# Pairing a minibinder with a Roadblock/LC7 domain

An exposed β-strand edge beside a helix poses two chemical problems at once. Its backbone needs precisely aligned hydrogen-bond partners, while the nonpolar side chains next to it need a complementary surface to shield them from water. The target here, a bacterial Roadblock/LC7 domain-containing protein, presents such a site to a 75-residue minibinder. All structures and binding outcomes are computed by a model, not measured.

Target sequence: MTGTDLFSQYLPQIKGVDGFLVLRNDGHILAQNIEQAEKLASLSALSGINAQSIQKTMGFMPFRHLVFAREHNRSLIVFTLDKFYVGILAKTGFNLSDIIDNVYKFLFKIKIKKISDHSPKEEE

Starting binder: MKYEFVIVYDDEGRYKLRVDVDPEGEIRVRIQLKPKKKKKKKKGEEEEEEELEEKFEKVRPILIAFAKLFRELLD

Structure prediction before any mutation:
Amino acid sequence: MTGTDLFSQYLPQIKGVDGFLVLRNDGHILAQNIEQAEKLASLSALSGINAQSIQKTMGFMPFRHLVFAREHNRSLIVFTLDKFYVGILAKTGFNLSDIIDNVYKFLFKIKIKKISDHSPKEEE
Amino acid sequence: MKYEFVIVYDDEGRYKLRVDVDPEGEIRVRIQLKPKKKKKKKKGEEEEEEELEEKFEKVRPILIAFAKLFRELLD
Repeated sequence: MTGTDLFSQYLPQIKGVDGFLVLRNDGHILAQNIEQAEKLASLSALSGINAQSIQKTMGFMPFRHLVFAREHNRSLIVFTLDKFYVGILAKTGFNLSDIIDNVYKFLFKIKIKKISDHSPKEEE
Repeated sequence: MKYEFVIVYDDEGRYKLRVDVDPEGEIRVRIQLKPKKKKKKKKGEEEEEEELEEKFEKVRPILIAFAKLFRELLD
């Protein structure tokens, strides 16, 4: 099972998640289950670039996540994970904080697994 | 339609930038840095606050432009 397969397996199972996409920091889509994902990928990548520009100006640490919330439509949540962006489309009527917490739990498991699997081999 | 854009920089939510757009298109930009503190006159603190306000004023237009872009891209 590849790393991107884990996203495809677990992210859609989170209650309230309507779709996902995983991007490299250059905007290339690595995994997704969203119809016509290019628009959301562009928005997610632009979000990350703008958040990074803002953090540099303010002297902040890199952002954890950002939220585009809409009252009567799906929301977009973008997470940073090392060199990736993870975009989540959230269904209306669900608690965004719960979705965010559940995505963080998954991302933490992914990070822990990478540490275990990639100790000395990743020097190059 | 009411829109909200929030960027969170820490796990405790103490460092956030928020843009709210009301249904009439009025844009409100807010910044949360650390827990609320009473504004007090101290040696050097006034200069520190001035620097933060200056930095925030530089990012305010970026936040507004991006909030508008979000609406356009999701339509």

Each step is compared with the reference, the best design so far. Target residues are always marked as such; all others belong to the binder.

## 1. K55F + L63Y

With K55F + L63Y, the modelled interaction gets weaker. In the reference, the helix residues K55 and L63 lie against target M58 and I54, respectively. Aromatic rings may be too bulky here, but the variant cannot be placed reliably, so neither substitution can be singled out.

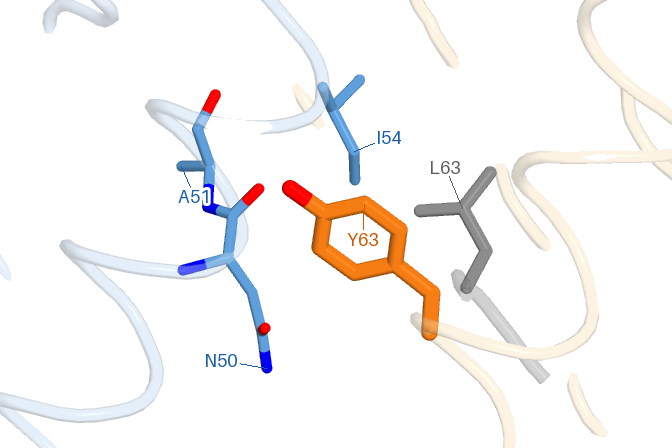
L63Y overlaid on the reference pose near target N50, A51 and I54, with the old side chain gray, the new one orange and target residues blue. Only one of the repeated predictions is pictured each time, with dashes for its possible hydrogen bonds; only those that persist from model to model count as bonds in the text.

## 2. I7P + L74V

The pair I7P + L74V ranks worse. I7 normally meets target A51, F63 and L66, and L74 meets target L43 and R70. The new geometry is uncertain, but proline lacks an amide hydrogen and could distort the pairing strand, while valine has less reach than leucine.

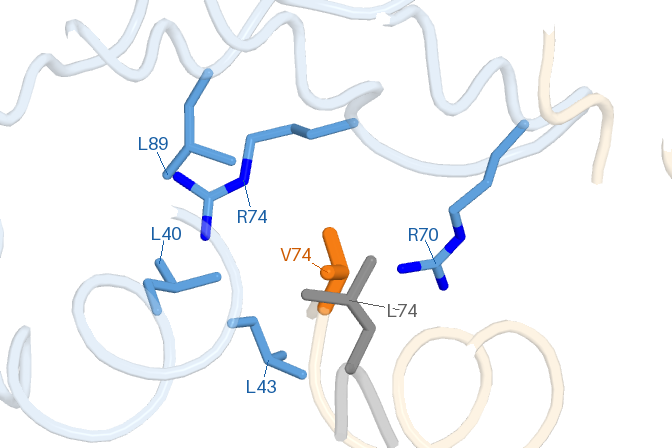
L74V among target L40, L43, R70 and L89.

## 3. D10G + K55R

D10G + K55R is predicted to stabilize the complex greatly and becomes the reference. Whereas D10 only grazes target R64, G10 forms a backbone hydrogen bond with target P62, perhaps because glycine lets the loop bend more freely. R55 keeps the contact with target M58 and adds a hydrogen bond to its backbone. Elsewhere, Y15 and I31 reach target M61 and F60, respectively. Either substitution, or both, could supply the gain.

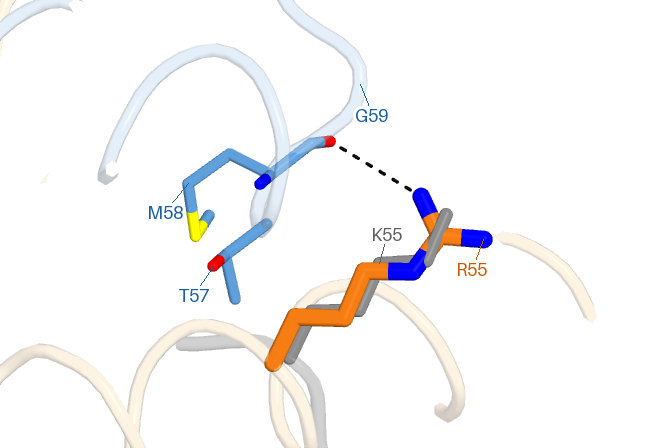
K55R beside target T57, M58 and G59.

## 4. F5D + G10A + R55K + D75W

The variant F5D + G10A + R55K + D75W is expected to be a far weaker binder, and its placement is unresolved. Aspartate puts a charge where F5 covers target L66 and F68, a plausible penalty. However, both previous substitutions are also replaced, and tryptophan cannot keep the salt bridge from D75 to target R70.

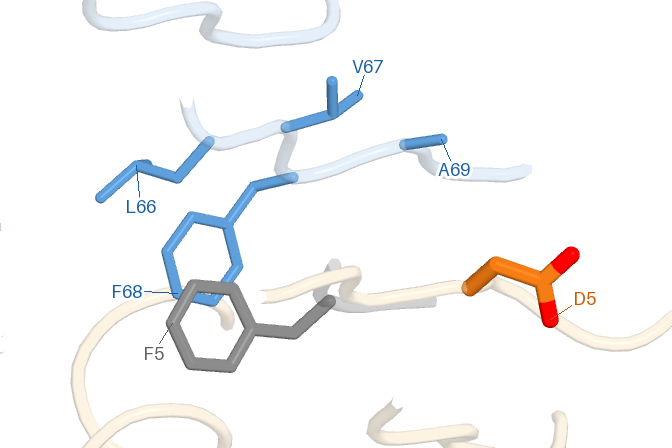
F5D overlaid on the reference pose near target L66 and F68.

## 5. A67L + F70M

A67L + F70M leaves the ranking about level, so the reference stands. L67 makes fuller contact with target F68 than alanine does. M70 retains target L43 and F68 but gives up target S47 and L76. The two effects may cancel.

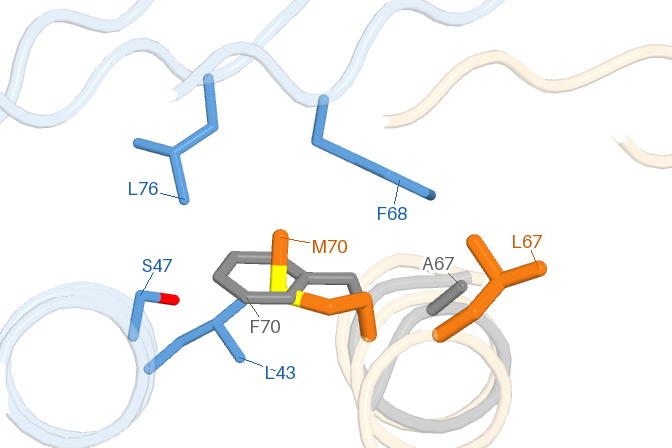
F70M and A67L with target L43, S47, F68 and L76.

## 6. Y9L + K36R

After Y9L + K36R, the modelled interaction is much weaker. Y9 hydrogen-bonds to the backbone of target A51 and nestles among target Q55, F60, P62 and F63. Leucine reaches only target F60 and F63, and neighboring V8 loses its backbone bond to target R64. Position 36 has no persistent contact in either form, making Y9L the likelier cause.

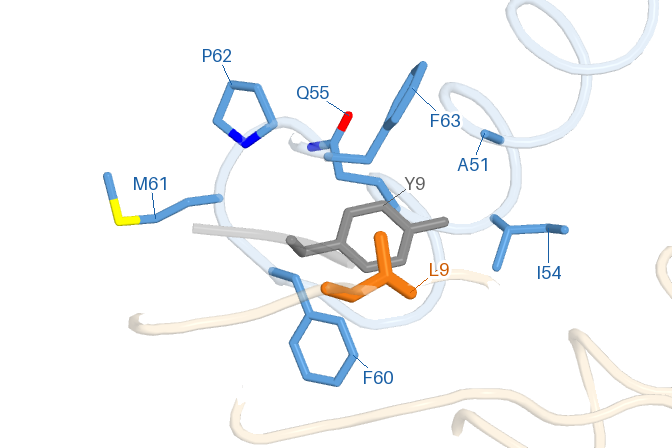
Y9L among target A51, Q55, F60, P62 and F63.

## 7. E4K + Y9F + D11S + L69E

E4K + Y9F + D11S + L69E ranks about the same and is not retained. F9 loses the hydrogen bond to target A51 but preserves most ring contacts, suggesting that the ring matters more than the hydroxyl. K4 maintains backbone pairing with target A69. S11 forfeits the salt bridge to target R64, and E69 largely releases target L43.

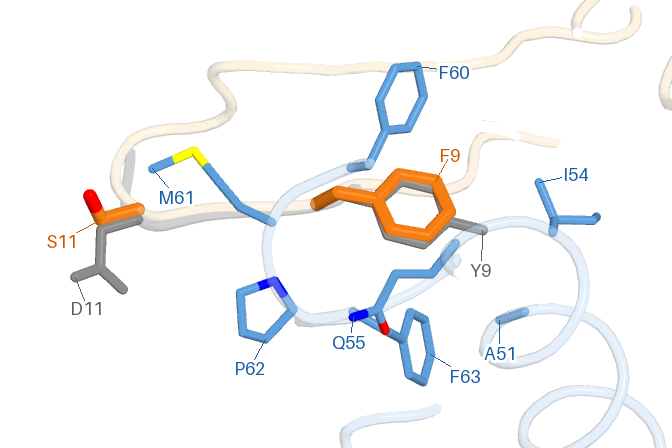
Y9F and D11S with target A51, Q55, F60 and F63.

## 8. Y15H + F70L

Y15H + F70L is expected to be a stronger binder and is carried forward. H15 still lies against target F60 and M61 and adds a hydrogen bond to the latter's backbone. L70 holds target L43 and F68 with a smaller nonpolar group, giving up target S47 and L76. The new bond may help, but its contribution is not isolated.

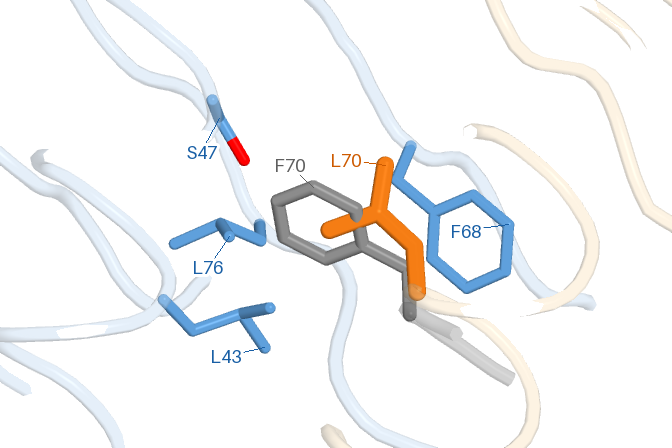
F70L beside target L43, S47, F68 and L76.

## 9. Y9F + I62T + F66I + L73Y

The combination Y9F + I62T + F66I + L73Y ranks better and replaces the reference. F9 again keeps most of tyrosine's packing. T62 shifts from target I54 to target N50, and I66 retains only target N50 from phenylalanine's wider footprint. Y73 stays on target L43, and its backbone gains a hydrogen bond to target K39. New contacts from I7 to target A51 and from L52 to target F60 suggest a benefit spread across the interface.

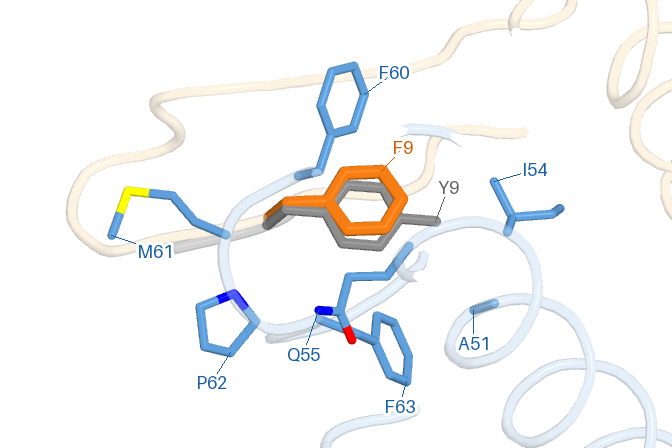
Y9F among target A51, Q55, F60, P62 and F63.

## 10. V6T + L74F

V6T + L74F is predicted to destabilize the complex. T6 preserves backbone pairing with target V67, while F74 trades target L43 for target L40 and L89. Meanwhile, L70 loses target L43 and H15 loses target M61. The larger ring may disturb the overall fit, although threonine could also contribute.

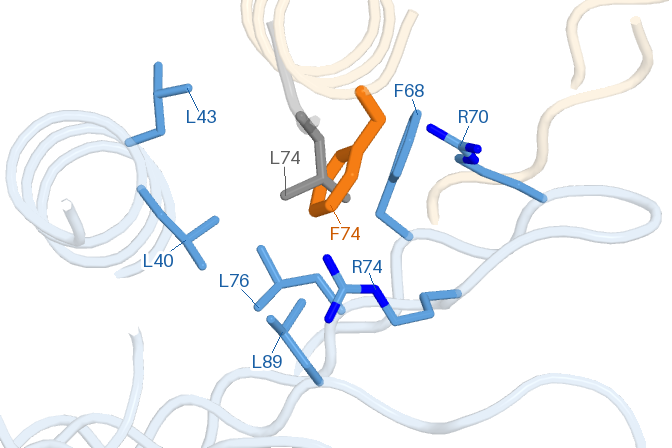
L74F among target L40, L43, F68, R70 and L89.

## 11. E4M + L70H

E4M + L70H ranks far worse. M4 keeps the contacts with target A69, and H70 still touches target L43 and F68, but Y3 and R71 lose target F68. One possible cost is stripping water from a polar imidazole to set it against nonpolar side chains.

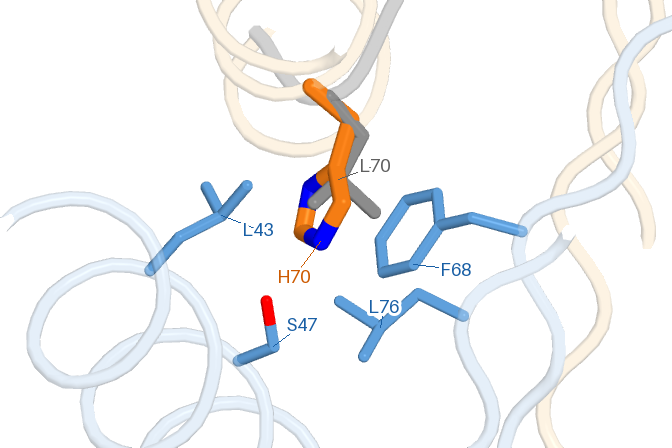
L70H beside target L43, S47, F68 and L76.

## 12. L70H + L74F

With L70H + L74F, the modelled interaction weakens sharply. Both positions lose target L43, and F74 also leaves target F68 and L76, resting instead on target R70 and N73. The nonpolar cluster at the helix end appears to loosen.

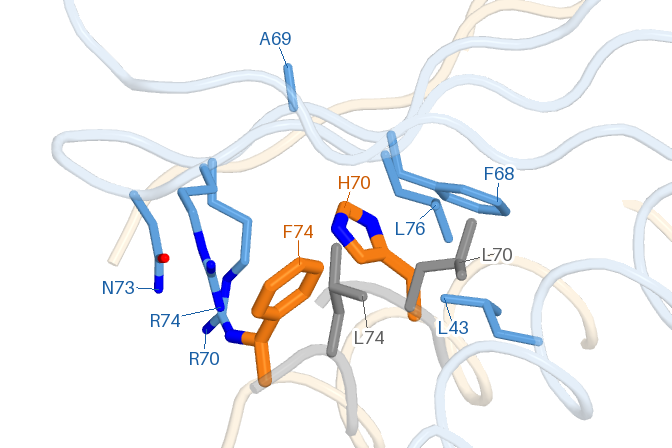
L74F and L70H with target L43, F68, R70 and N73.

## 13. L70H + E72K

L70H + E72K is far inferior by the score. H70 retains only target F68, and F5 loses target L66. Position 72 makes no lasting contact before or after, which points toward histidine as the cause.

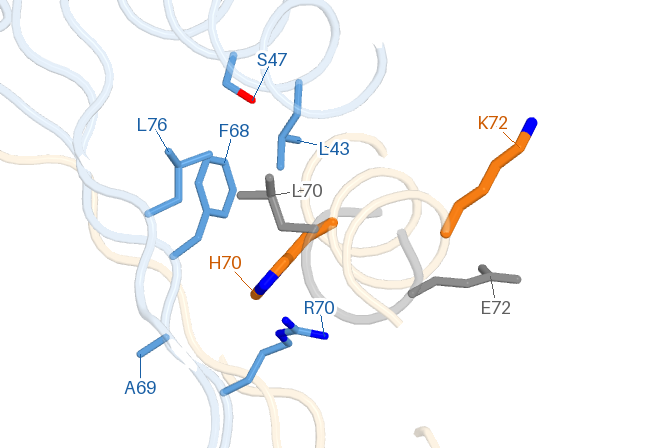
L70H and E72K with target L43, F68 and R70.

## 14. G13E + L70H

G13E + L70H is predicted to destabilize the complex severely. Position 13 has no consistent partner in either design, while H70 exchanges target L43 for target R70. Four large losses with different accompanying substitutions strongly implicate L70H. Since phenylalanine, methionine and leucine are accommodated, polarity is a likelier explanation than size.

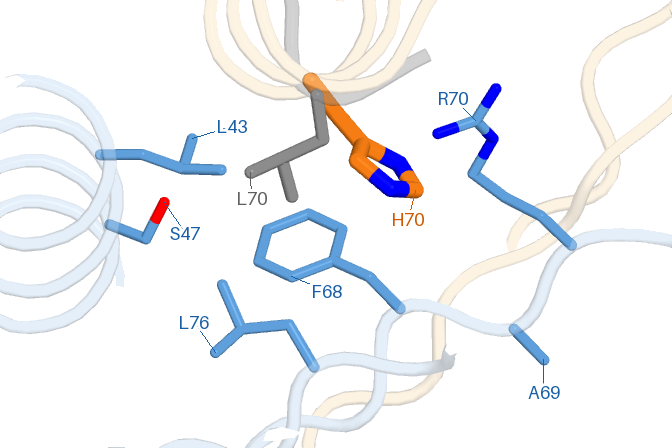
L70H near target L43, F68, A69 and R70.

## 15. V6T + D11E

The design carrying V6T + D11E is expected to be a weaker binder. T6 still pairs with target V67, but E11 loses the salt bridge to target R64 despite keeping its charge. That bridge also disappears in step 7 without a net penalty, and V6T occurs in the unfavorable step 10, so threonine may share responsibility.

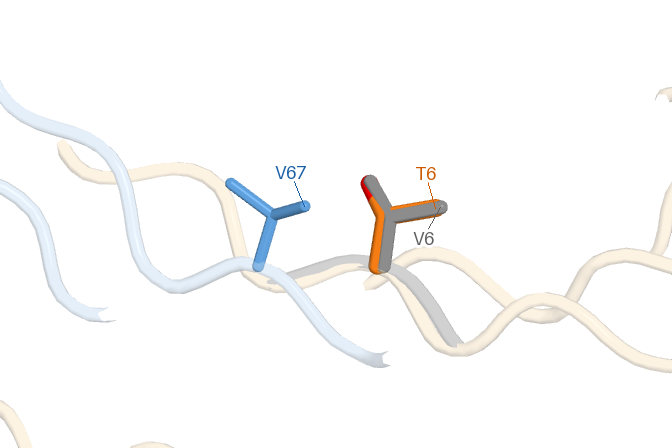
V6T beside target V67.

## 16. E4S + F5L + I66M + A67L

E4S + F5L + I66M + A67L ranks worse. S4 keeps its backbone bond to target A69 but loses the accompanying packing, and L5 still meets target L66 and F68. M66 adds target S47, and L67 settles against target F68. Elsewhere, I7 loses target A51 and L52 loses target F60. These mixed changes do not clearly explain the decline.

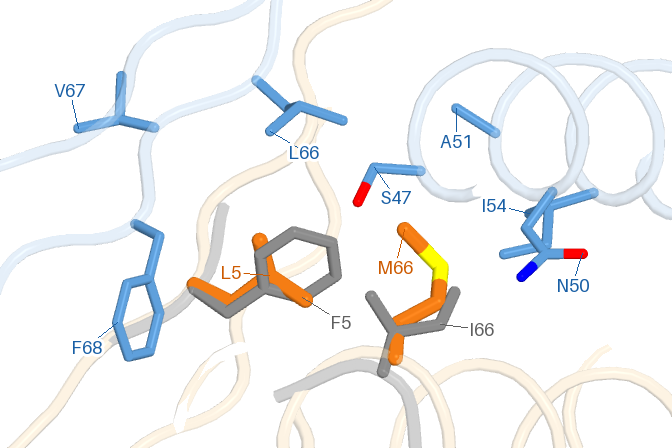
I66M and F5L with target S47, N50, L66 and F68.

## The resulting design

The best design is that of step 9, which ranks far better than the start and carries Y9F + D10G + Y15H + K55R + I62T + F66I + F70L + L73Y.

Final binder: MKYEFVIVFGDEGRHKLRVDVDPEGEIRVRIQLKPKKKKKKKKGEEEEEEELEERFEKVRPTLIAIAKLLREYLD

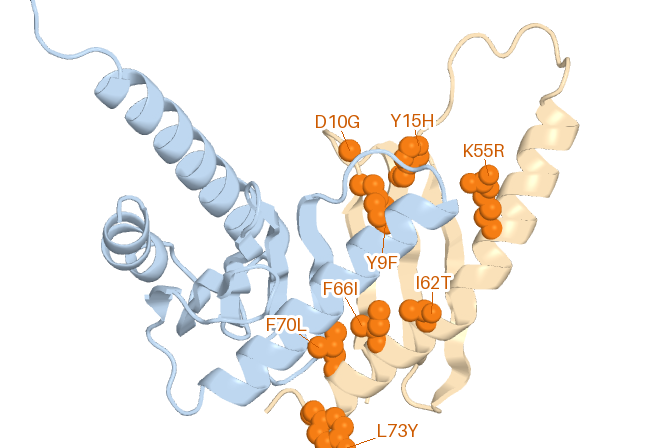
The final complex, with the target pale blue, the binder pale orange and side chains that differ from the start as orange spheres.

## What this target wants from a binder

The predictions favor a strand whose backbone pairs with the target's edge through positions 4, 6 and 8, extended by G10 to target P62. Between these positions, nonpolar F5 and I7 cover target F63, L66 and F68, and an aromatic ring at position 9 fits against target Q55, F60 and P62. The favored designs also carry H15 and R55, which can hydrogen-bond to the backbone of target M61 and M58, although R55 shows only packing in the final model.

Along the helix and just beyond it, the predictions favor nonpolar side chains: V59 and L63 against target I54, and leucines at 70 and 74 against target L43 and F68. They argue most clearly against histidine at 70 and, with less evidence, against losing the ring at 9. Aspartate at 5, threonine at 6, proline at 7 and phenylalanine at 74 also merit caution, though each appears only alongside other substitutions.